# Designing a minibinder for an Amphi-Trp domain-containing protein

The target is an Amphi-Trp domain-containing protein from Bacilli, or possibly one domain of it.

Target sequence: MREPKPLTEVLVDYEEKQSLVAFATTLETLAKKLKEQGSFQFVQGTETIPVIPSEQLKVEYKYTKKADKHSFEIEFDWIEGQKIISPMSIE

Starting binder sequence: MSSEEEEEEIEALEAVVERLERWRREEEEWRRRLGSGQRAYRMLIYLSGSGLPIIILVPFNNPRNRRSLDRLLRRYRERLERRRRQ

The two are predicted to dock like this:
């Protein structure tokens, strides 16, 4: 008897050549959805992959130059369900 | 694909492989720090000079993380090897 249905692993591995403006528009959309909904979705073919970051994010930015080649990376992590601990307030 | 575009692709693949290798090392440390029931995710947005964004989302610190990450790393290593042989 096999194990019960395994946990679905969500993996996005996406690559597409885009103009700078098209990429910038994508980033604006991501930012808007994160601010308004706290989530966004990747649609790849028939699959929809939700991305639901926690309130607490670890973000790393890295700009690299090797000779005439430039790259920029944004890496961010979260622990599912992690929340920002609010300080106690006094009214 | 021009010669310049081929060089840019090789460099992008090299950068992604290096990043995934770091993630593999860090996943083990993360797992020790976090409880086995905690789930974590890591997302990378990589932009090369040619405007070739690579976006990767990986489950992290999950019993299945290692297999998923190893599979992804193998895929990128194979792509890199194929491009270098051309």
């Amino acid at each position: 008897m096999r194990e019960p249905k395994p946990l679905t692993e969500v993996l996005v591995d996406y690559e597409e050549k885009q103009s700078l403006v098209a990429f910038a528009t994508t980033l604006e959309t991501l930012a808007k959805k994160l601010k308004e909904q706290g989530s966004f979705q990747f649609v790849q073919g028939t699959e929809t992959i939700p991305v639901i970051p926690s309130e607490q994010l670890k973000v790393e930015y890295k700009y690299t130059k090797k000779a005439d080649k430039h790259s920029f990376e944004i890496e961010f992590d979260w622990i599912e369900g992690q929340k920002i601990i609010s300080p106690m307030s006094i009214e | 694909m021009s010669s310049e575009e081929e060089e840019e692709e090789i460099e992008a693949l090299e950068a992604v492989v290096e990043r995934l290798e770091r993630w593999r090392r860090e996943e083990e440390e993360w797992r020790r720090r976090l409880g086995s029931g905690q789930r974590a995710y890591r997302m990378l947005i990589y932009l090369s000079g040619s405007g070739l964004p690579i976006i990767i989302l990986v489950p992290f610190n999950n019993p299945r993380n290692r297999r998923s990450l190893d599979r992804l790393l193998r895929r990128y290593r194979e792509r890199l090897e194929r491009r270098r042989r051309q």

All structures here are computed rather than measured, and every verdict on binding is a prediction drawn from a modelled interface.

## Trial 1: p.Glu11Asn + p.Met43Ile + p.Ile56Glu

How does the starting binder respond to one helix swap and two strand swaps?

Predicted affinity falls. Originally, binder Glu11 rests against target Lys69, Met43 nestles against target Phe40, Phe42 and Phe76, and Ile56 only grazes target Val12 and Asp13. The variant cannot be placed reliably, so its contacts are unknown. Disturbed aromatic packing is a plausible cause, though any of the swaps could contribute. The starting design remains the current lead.

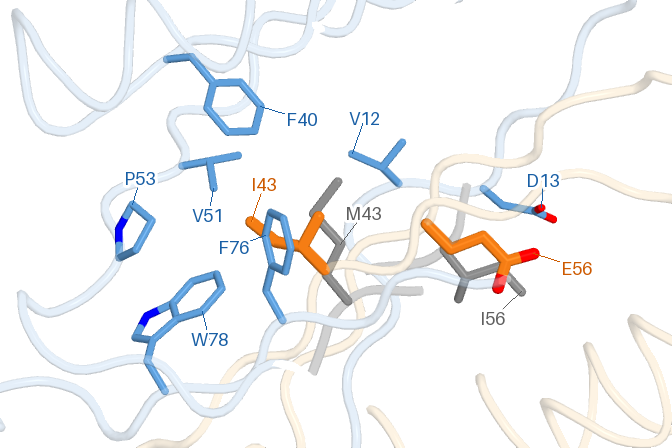
Binder swaps p.Met43Ile + p.Ile56Glu near target Val12, Asp13, Phe40 and Phe76, with old side chains gray, new ones orange and target residues blue. The close-ups each come from a single predicted structure, whose polar contacts are dashed; only those that persist from model to model count as bonds in the text.

## Trial 2: p.Arg79Tyr

What happens when tyrosine replaces an arginine in the binder's second helix?

The predicted effect is negative. Arg79 forms a salt bridge with target Glu15, which neutral tyrosine cannot reproduce. No dependable pose emerges, so the lost charge pair is an inferred explanation. Arginine stays.

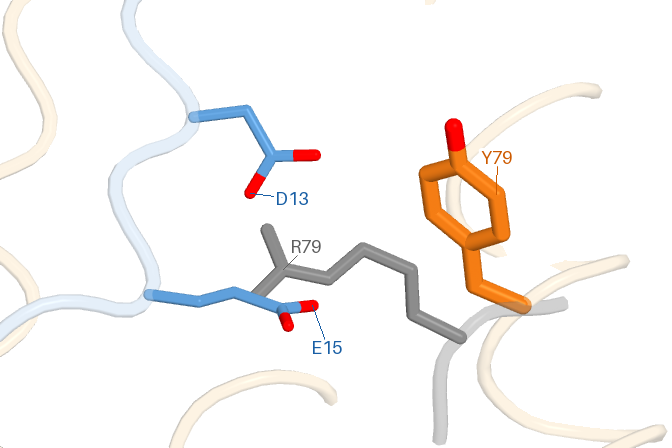
The p.Arg79Tyr swap beside target Asp13 and Glu15.

## Trial 3: p.Met43Val

How does valine fare at position 43 of the binder's first strand?

It ranks lower and is set aside. Met43 hydrogen-bonds to target Phe76 through the backbone while its side chain reaches the phenylalanine cluster. Valine is also hydrophobic, but it is short and branches near the backbone. It probably fits the site less well, although its placement is uncertain.

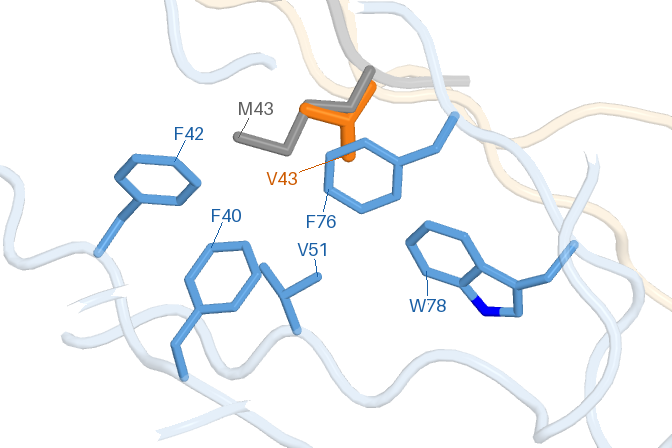
The p.Met43Val swap among target Phe40, Phe42, Phe76 and Trp78.

## Trial 4: p.Arg64Phe

What follows from turning a binder loop arginine into phenylalanine?

Predicted binding is essentially unchanged. Arg64 lies against target Leu7. A hydrophobic ring could suit that neighbor, but the variant has no trustworthy pose to show such a contact. The current lead keeps its arginine.

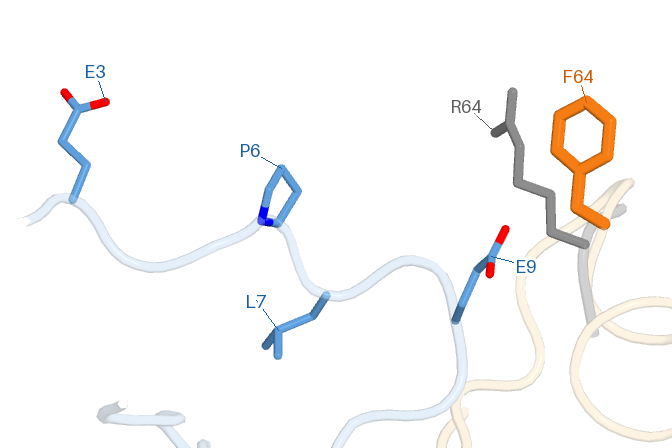
The p.Arg64Phe swap near target Pro6, Leu7 and Glu9.

## Trial 5: p.Leu57Val

What does shortening a leucine in the binder's second strand do?

Predicted binding is reduced. Leu57 meets target Val12 through both backbone hydrogen bonding and packing. Valine generally suits strands, so the likelier problem is its shorter reach, though the new complex is too uncertain to confirm this. Leucine stays.

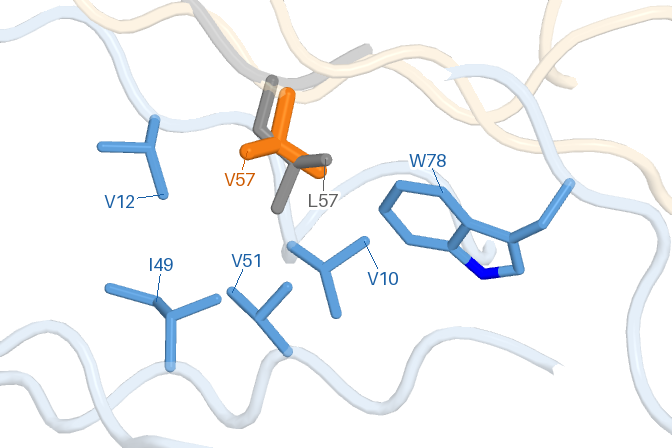
The p.Leu57Val swap with target Val10, Val12, Ile49 and Trp78.

## Trial 6: p.Ser48Asn

How does asparagine compare with serine at the end of the binder's first strand?

Predicted affinity rises. Ser48 only brushes target His70 and Ser71, whereas Asn48 packs against Ser71. The larger side chain seems to close a gap while staying polar, as suits that neighbor. Elsewhere, binder Trp30 gains contact with target Ile79, and binder Glu26 no longer sits near the like charge of target Glu75. This variant becomes the current lead.

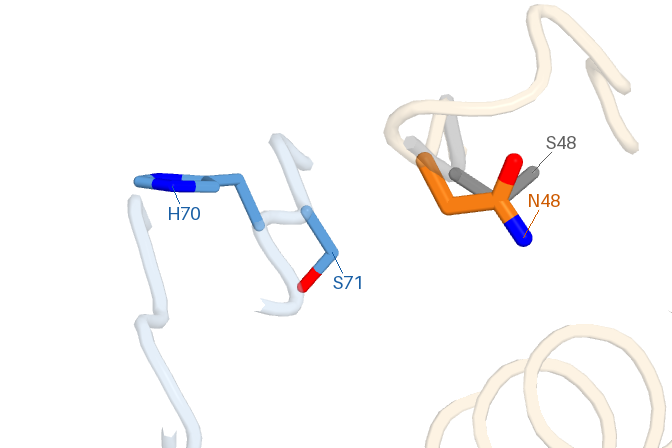
The p.Ser48Asn swap beside target His70 and Ser71.

## Trial 7: p.Arg22His + p.Leu47Met + p.Ile54Lys

What comes of changing the binder's first helix and both strands together?

Predicted affinity falls sharply. In the current lead, Arg22 forms salt bridges with target Glu60 and Glu75, Leu47 touches target Phe23 and pairs with the Phe72 backbone, and Ile54 leans on target Glu15. Histidine, shorter and mostly neutral, would probably give up those bridges. Without a reliable pose the causes cannot be separated, and all three swaps are dropped.

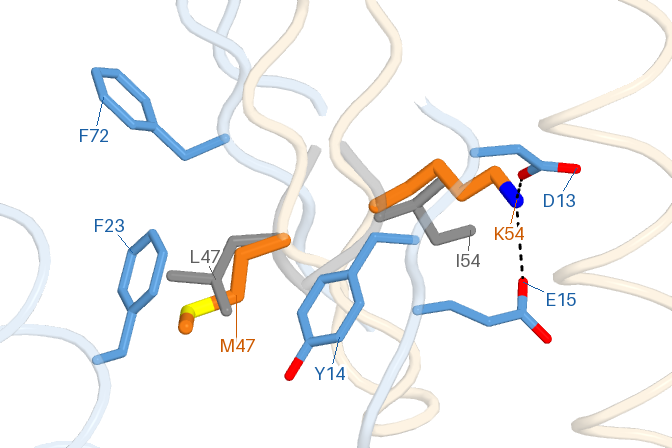
The p.Leu47Met + p.Ile54Lys swaps near target Glu15, Phe23 and Phe72.

## Trial 8: p.Tyr46Lys

What is the effect of lysine in place of the binder's strand residue Tyr46?

The design ranks far lower. Tyr46 lies across target Ser71 and Glu73. Lysine might seem a natural partner for the glutamate, but no convincing complex appears. The broad ring probably supplies packing and strand stability that a flexible charged chain cannot replace, and tyrosine stays.

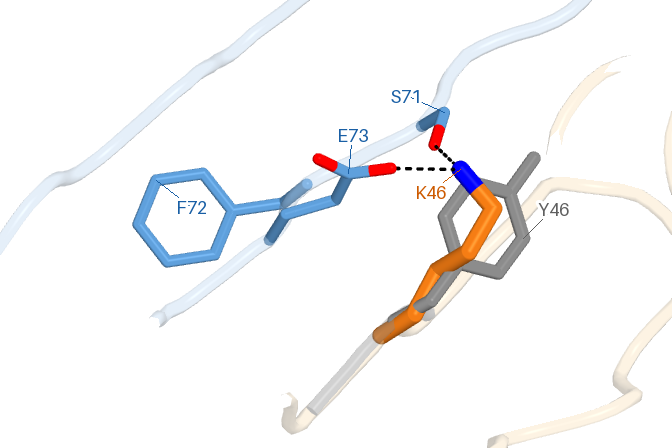
The p.Tyr46Lys swap beside target Ser71, Phe72 and Glu73.

## Trial 9: p.Arg39Val + p.Tyr41Arg + p.Tyr46Met

How does the binder respond when a loop arginine and two strand tyrosines are replaced?

The predicted effect is strongly negative. Arg39 packs and shares a backbone hydrogen bond with target Glu80. Tyr41 pairs with the backbone of target Trp78 and touches Leu11, Trp78 and Glu80, while Tyr46 covers target Ser71 and Glu73. The new arrangement is unresolved. Lost aromatic packing would agree with trial 8, but no swap is isolated and none is kept.

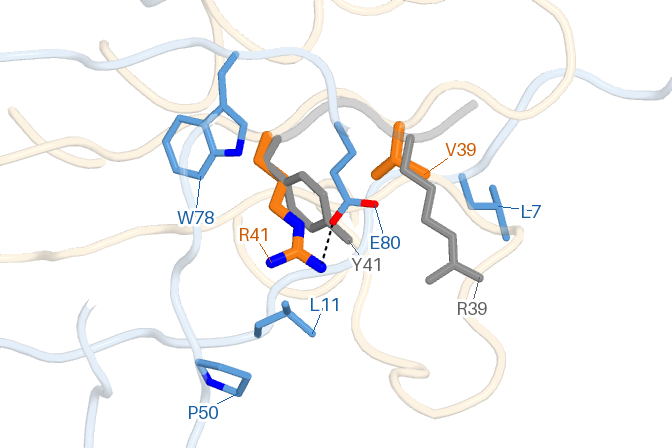
The p.Arg39Val + p.Tyr41Arg swaps near target Leu11, Trp78 and Glu80.

## Trial 10: p.Arg22Pro + p.Leu72Ser

What happens with proline in the binder's first helix and serine in its second?

Predicted binding is greatly reduced. Arg22 bridges to target Glu60 and Glu75, and Leu72 rests on target Asp13. Proline removes the charge and tends to break helices, while serine offers little packing surface. Either could explain the result, and the variant has no settled pose to tell them apart. Both are discarded.

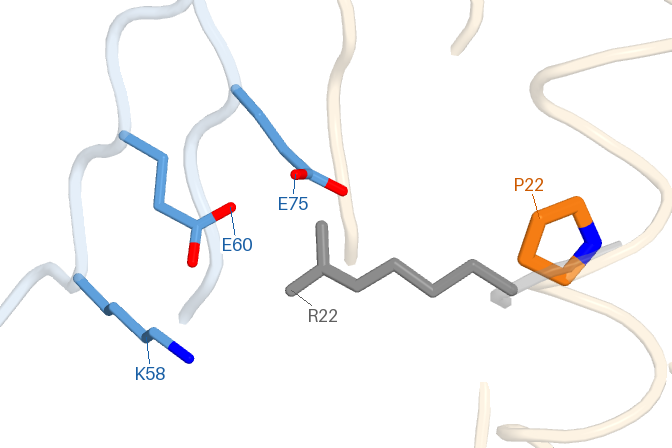
The p.Arg22Pro swap near target Lys58, Glu60 and Glu75.

## Trial 11: p.Glu5Leu + p.Arg79Gln

Where does the binder rank with a charge removed from each helix?

It ranks lower, so the current lead stands. Glu5 has no consistent target partner, whereas Arg79 pairs with target Glu15. The new contacts cannot be established. As in trial 2, a neutral residue at 79 forfeits a salt bridge, although Leu5 may also matter.

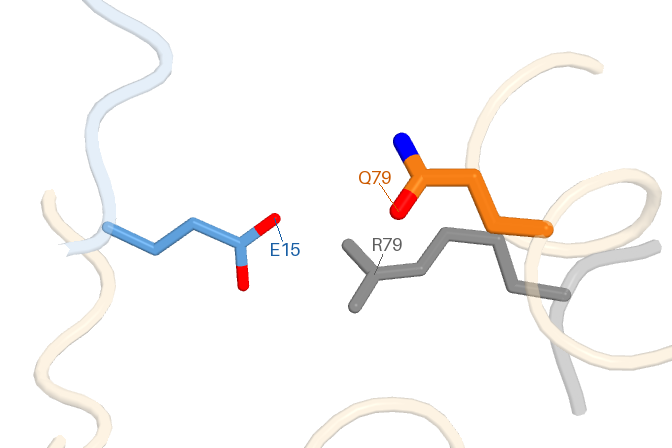
The p.Arg79Gln swap beside target Glu15.

## Trial 12: p.Leu44Ile + p.Gly51Leu

What results from moving a side-chain branch in one binder strand and adding bulk to the other?

Predicted affinity falls steeply. Leu44 contacts target Glu73, and Gly51 makes a backbone hydrogen bond with target Gln18. Glycine may permit a tight geometry that leucine cannot adopt, or isoleucine may pack differently. With no credible pose, both ideas remain conjecture. Neither swap is retained.

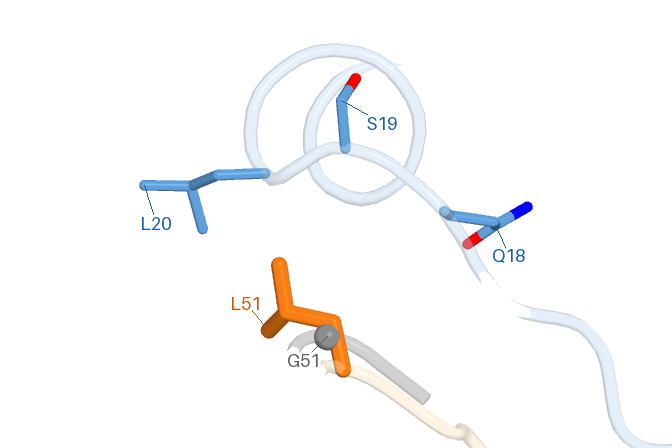
The p.Gly51Leu swap near target Gln18, Ser19 and Leu20.

## Trial 13: p.Arg39Glu + p.Ala40Met

How do a charge reversal and a longer side chain fare where the binder's first strand begins?

They rank far lower and are dropped. Arg39 lies against target Glu80 and bonds to its backbone, while Ala40 touches target Ile79. Glutamate could repel Glu80 and methionine could crowd Ile79, but the modelled complex is too doubtful to show either.

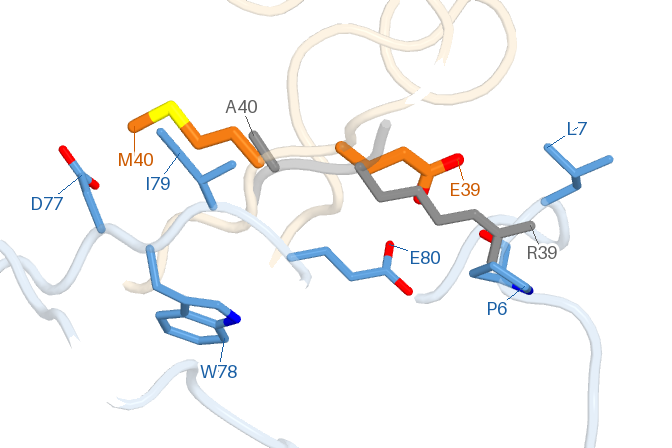
The p.Arg39Glu + p.Ala40Met swaps with target Trp78, Ile79 and Glu80.

## Trial 14: p.Met43Phe

What does an aromatic ring do at binder position 43?

Its predicted effect is negative. Methionine's target neighbors, Phe40, Phe42 and Phe76, are chemically compatible with another ring, yet the variant finds no clear placement. Since smaller valine also ranks lower, the site seems to favor methionine's slender, flexible shape. Met43 stays.

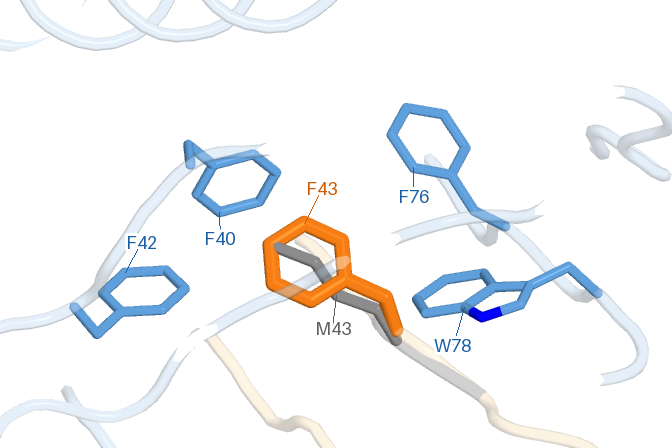
The p.Met43Phe swap among target Phe40, Phe42, Phe76 and Trp78.

## Trial 15: p.Asn48His

How does histidine compare with asparagine at binder position 48?

Predicted binding is about the same. His48 packs against target Ser71 as Asn48 does, suggesting that either is large enough for the role. Elsewhere, binder Arg19 gains packing with target Glu73 but loses its bridges to Glu60 and Glu75, and binder Arg22 loses its bridge to target Glu60. The current lead keeps Asn48.

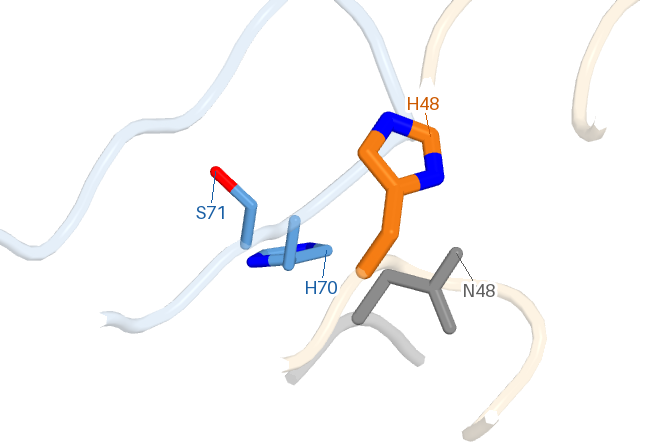
The p.Asn48His swap beside target His70 and Ser71.

## Trial 16: p.Leu47Phe + p.Ile56Leu + p.Arg71Glu

What follows when two hydrophobic strand swaps accompany a charge reversal in the binder's second helix?

Predicted binding is improved. Phe47 preserves leucine's contact with target Phe23 and its backbone bond to target Phe72, and a ring may suit those aromatic surroundings. Leu56 settles against target Asp13, which isoleucine scarcely reaches. Position 71 has no stable target contact before or after, while binder Met43 gains contact with target Trp78. No single swap can take the credit, and all three enter the current lead.

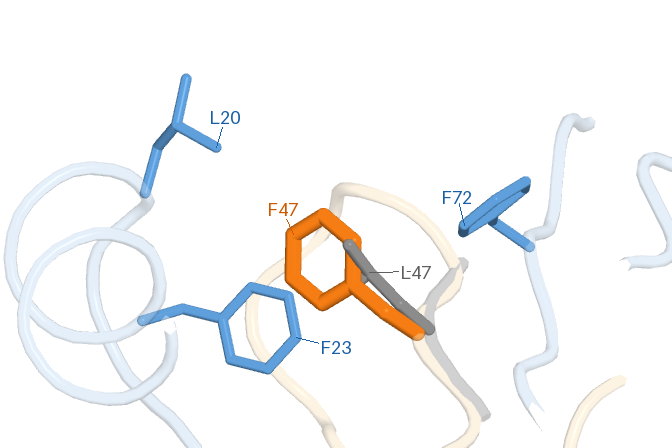
The p.Leu47Phe swap near target Leu20, Phe23 and Phe72.

## Trial 17: p.Met43Ile

How does isoleucine fare at binder position 43 as the only swap?

Predicted affinity falls a long way. Met43 now touches target Phe40, Phe42, Phe76 and Trp78, whereas the isoleucine variant has no reliable pose. Together with valine and phenylalanine, this suggests a need for a long, unbranched chain that can bend among the rings. Methionine is retained.

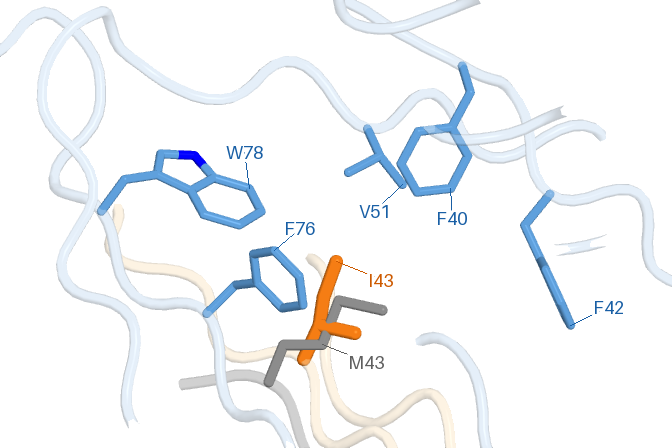
The p.Met43Ile swap among target Phe40, Phe42, Phe76 and Trp78.

## Trial 18: p.Pro63Ser

What happens when a binder loop proline becomes serine?

The predicted effect is positive, and Ser63 joins the current lead. Neither residue holds a lasting target contact in this comparison. Binder Arg22 moves near the like charge of target Lys58, and binder Met43 loses contact with target Trp78. These changes do not explain the gain, though a less constrained loop is one possibility.

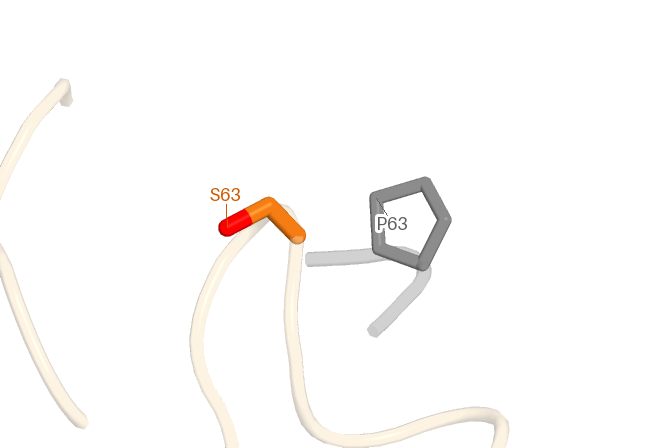
The p.Pro63Ser swap, with no target residue close enough to be drawn.

## Trial 19: p.Pro53Ile + p.Pro59Asn

What comes of replacing two prolines in the binder's second strand?

The design ranks higher, and both swaps are kept. Pro53 touches target Phe23; Ile53 retains that contact, adds packing with target Gln18 and forms a backbone hydrogen bond with target Glu16. Pro59 rests on target Glu9 and Leu11; Asn59 keeps the Leu11 contact and bonds to the Glu9 backbone through both its main chain and its side chain.

Elsewhere, binder Phe60 and Ser68 gain contacts with target Thr8, while binder Ala40 loses its contact with target Ile79. Proline lacks a backbone amide hydrogen, so replacing it plausibly allows fuller strand pairing, though each swap's share is unknown.

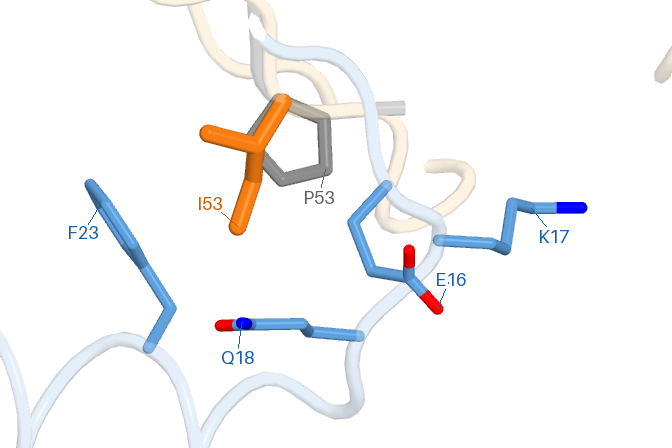
The p.Pro53Ile swap beside target Glu16, Lys17, Gln18 and Phe23.

## The resulting binder and what the target wants

The best design overall comes from trial 19 and ranks far higher than the start in predicted binding. It carries p.Leu47Phe + p.Ser48Asn + p.Pro53Ile + p.Ile56Leu + p.Pro59Asn + p.Pro63Ser + p.Arg71Glu.

Final binder sequence: MSSEEEEEEIEALEAVVERLERWRREEEEWRRRLGSGQRAYRMLIYFNGSGLIIILLVNFNNSRNRRSLDELLRRYRERLERRRRQ

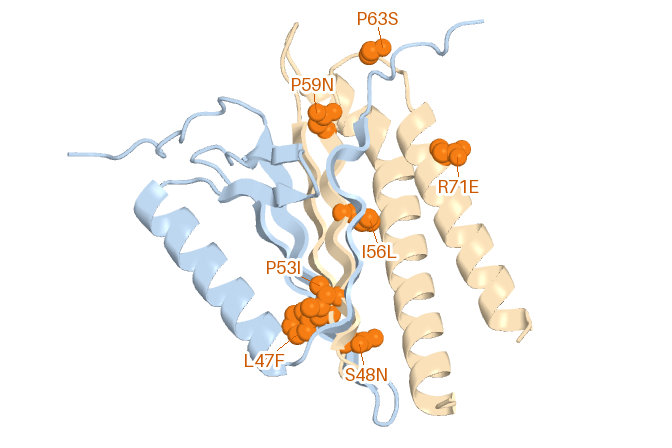
The whole final complex, with the target pale blue, the binder pale orange and side chains that differ from the start as orange spheres.

The predictions favor a binder that pairs two strands with the target's backbone, one along target His70 to Glu80 and the other along target Glu9 to Gln18. On the first, they favor flexible Met43 against the phenylalanine cluster, aromatic Tyr46 over target Ser71 and Glu73, and asparagine or histidine at 48. On the second, they favor leucine's reach at 57 and, as a pair, Ile53 and Asn59 in place of prolines. Binder Arg39, Tyr41, Phe47, Gly51 and Leu56 have support only from combined swaps.

Around these strands, the favored designs keep binder Arg19, Arg22 and Arg42 facing the acidic patch of target Glu60, Glu73, Glu75 and Asp77, and binder Arg75 and Arg79 facing target Asp13 and Glu15. Serine is preferred to proline at binder loop position 63. The predictions argue against branched or aromatic replacements for Met43, lysine at 46, a shorter side chain at 57 and loss of the positive charge at 79.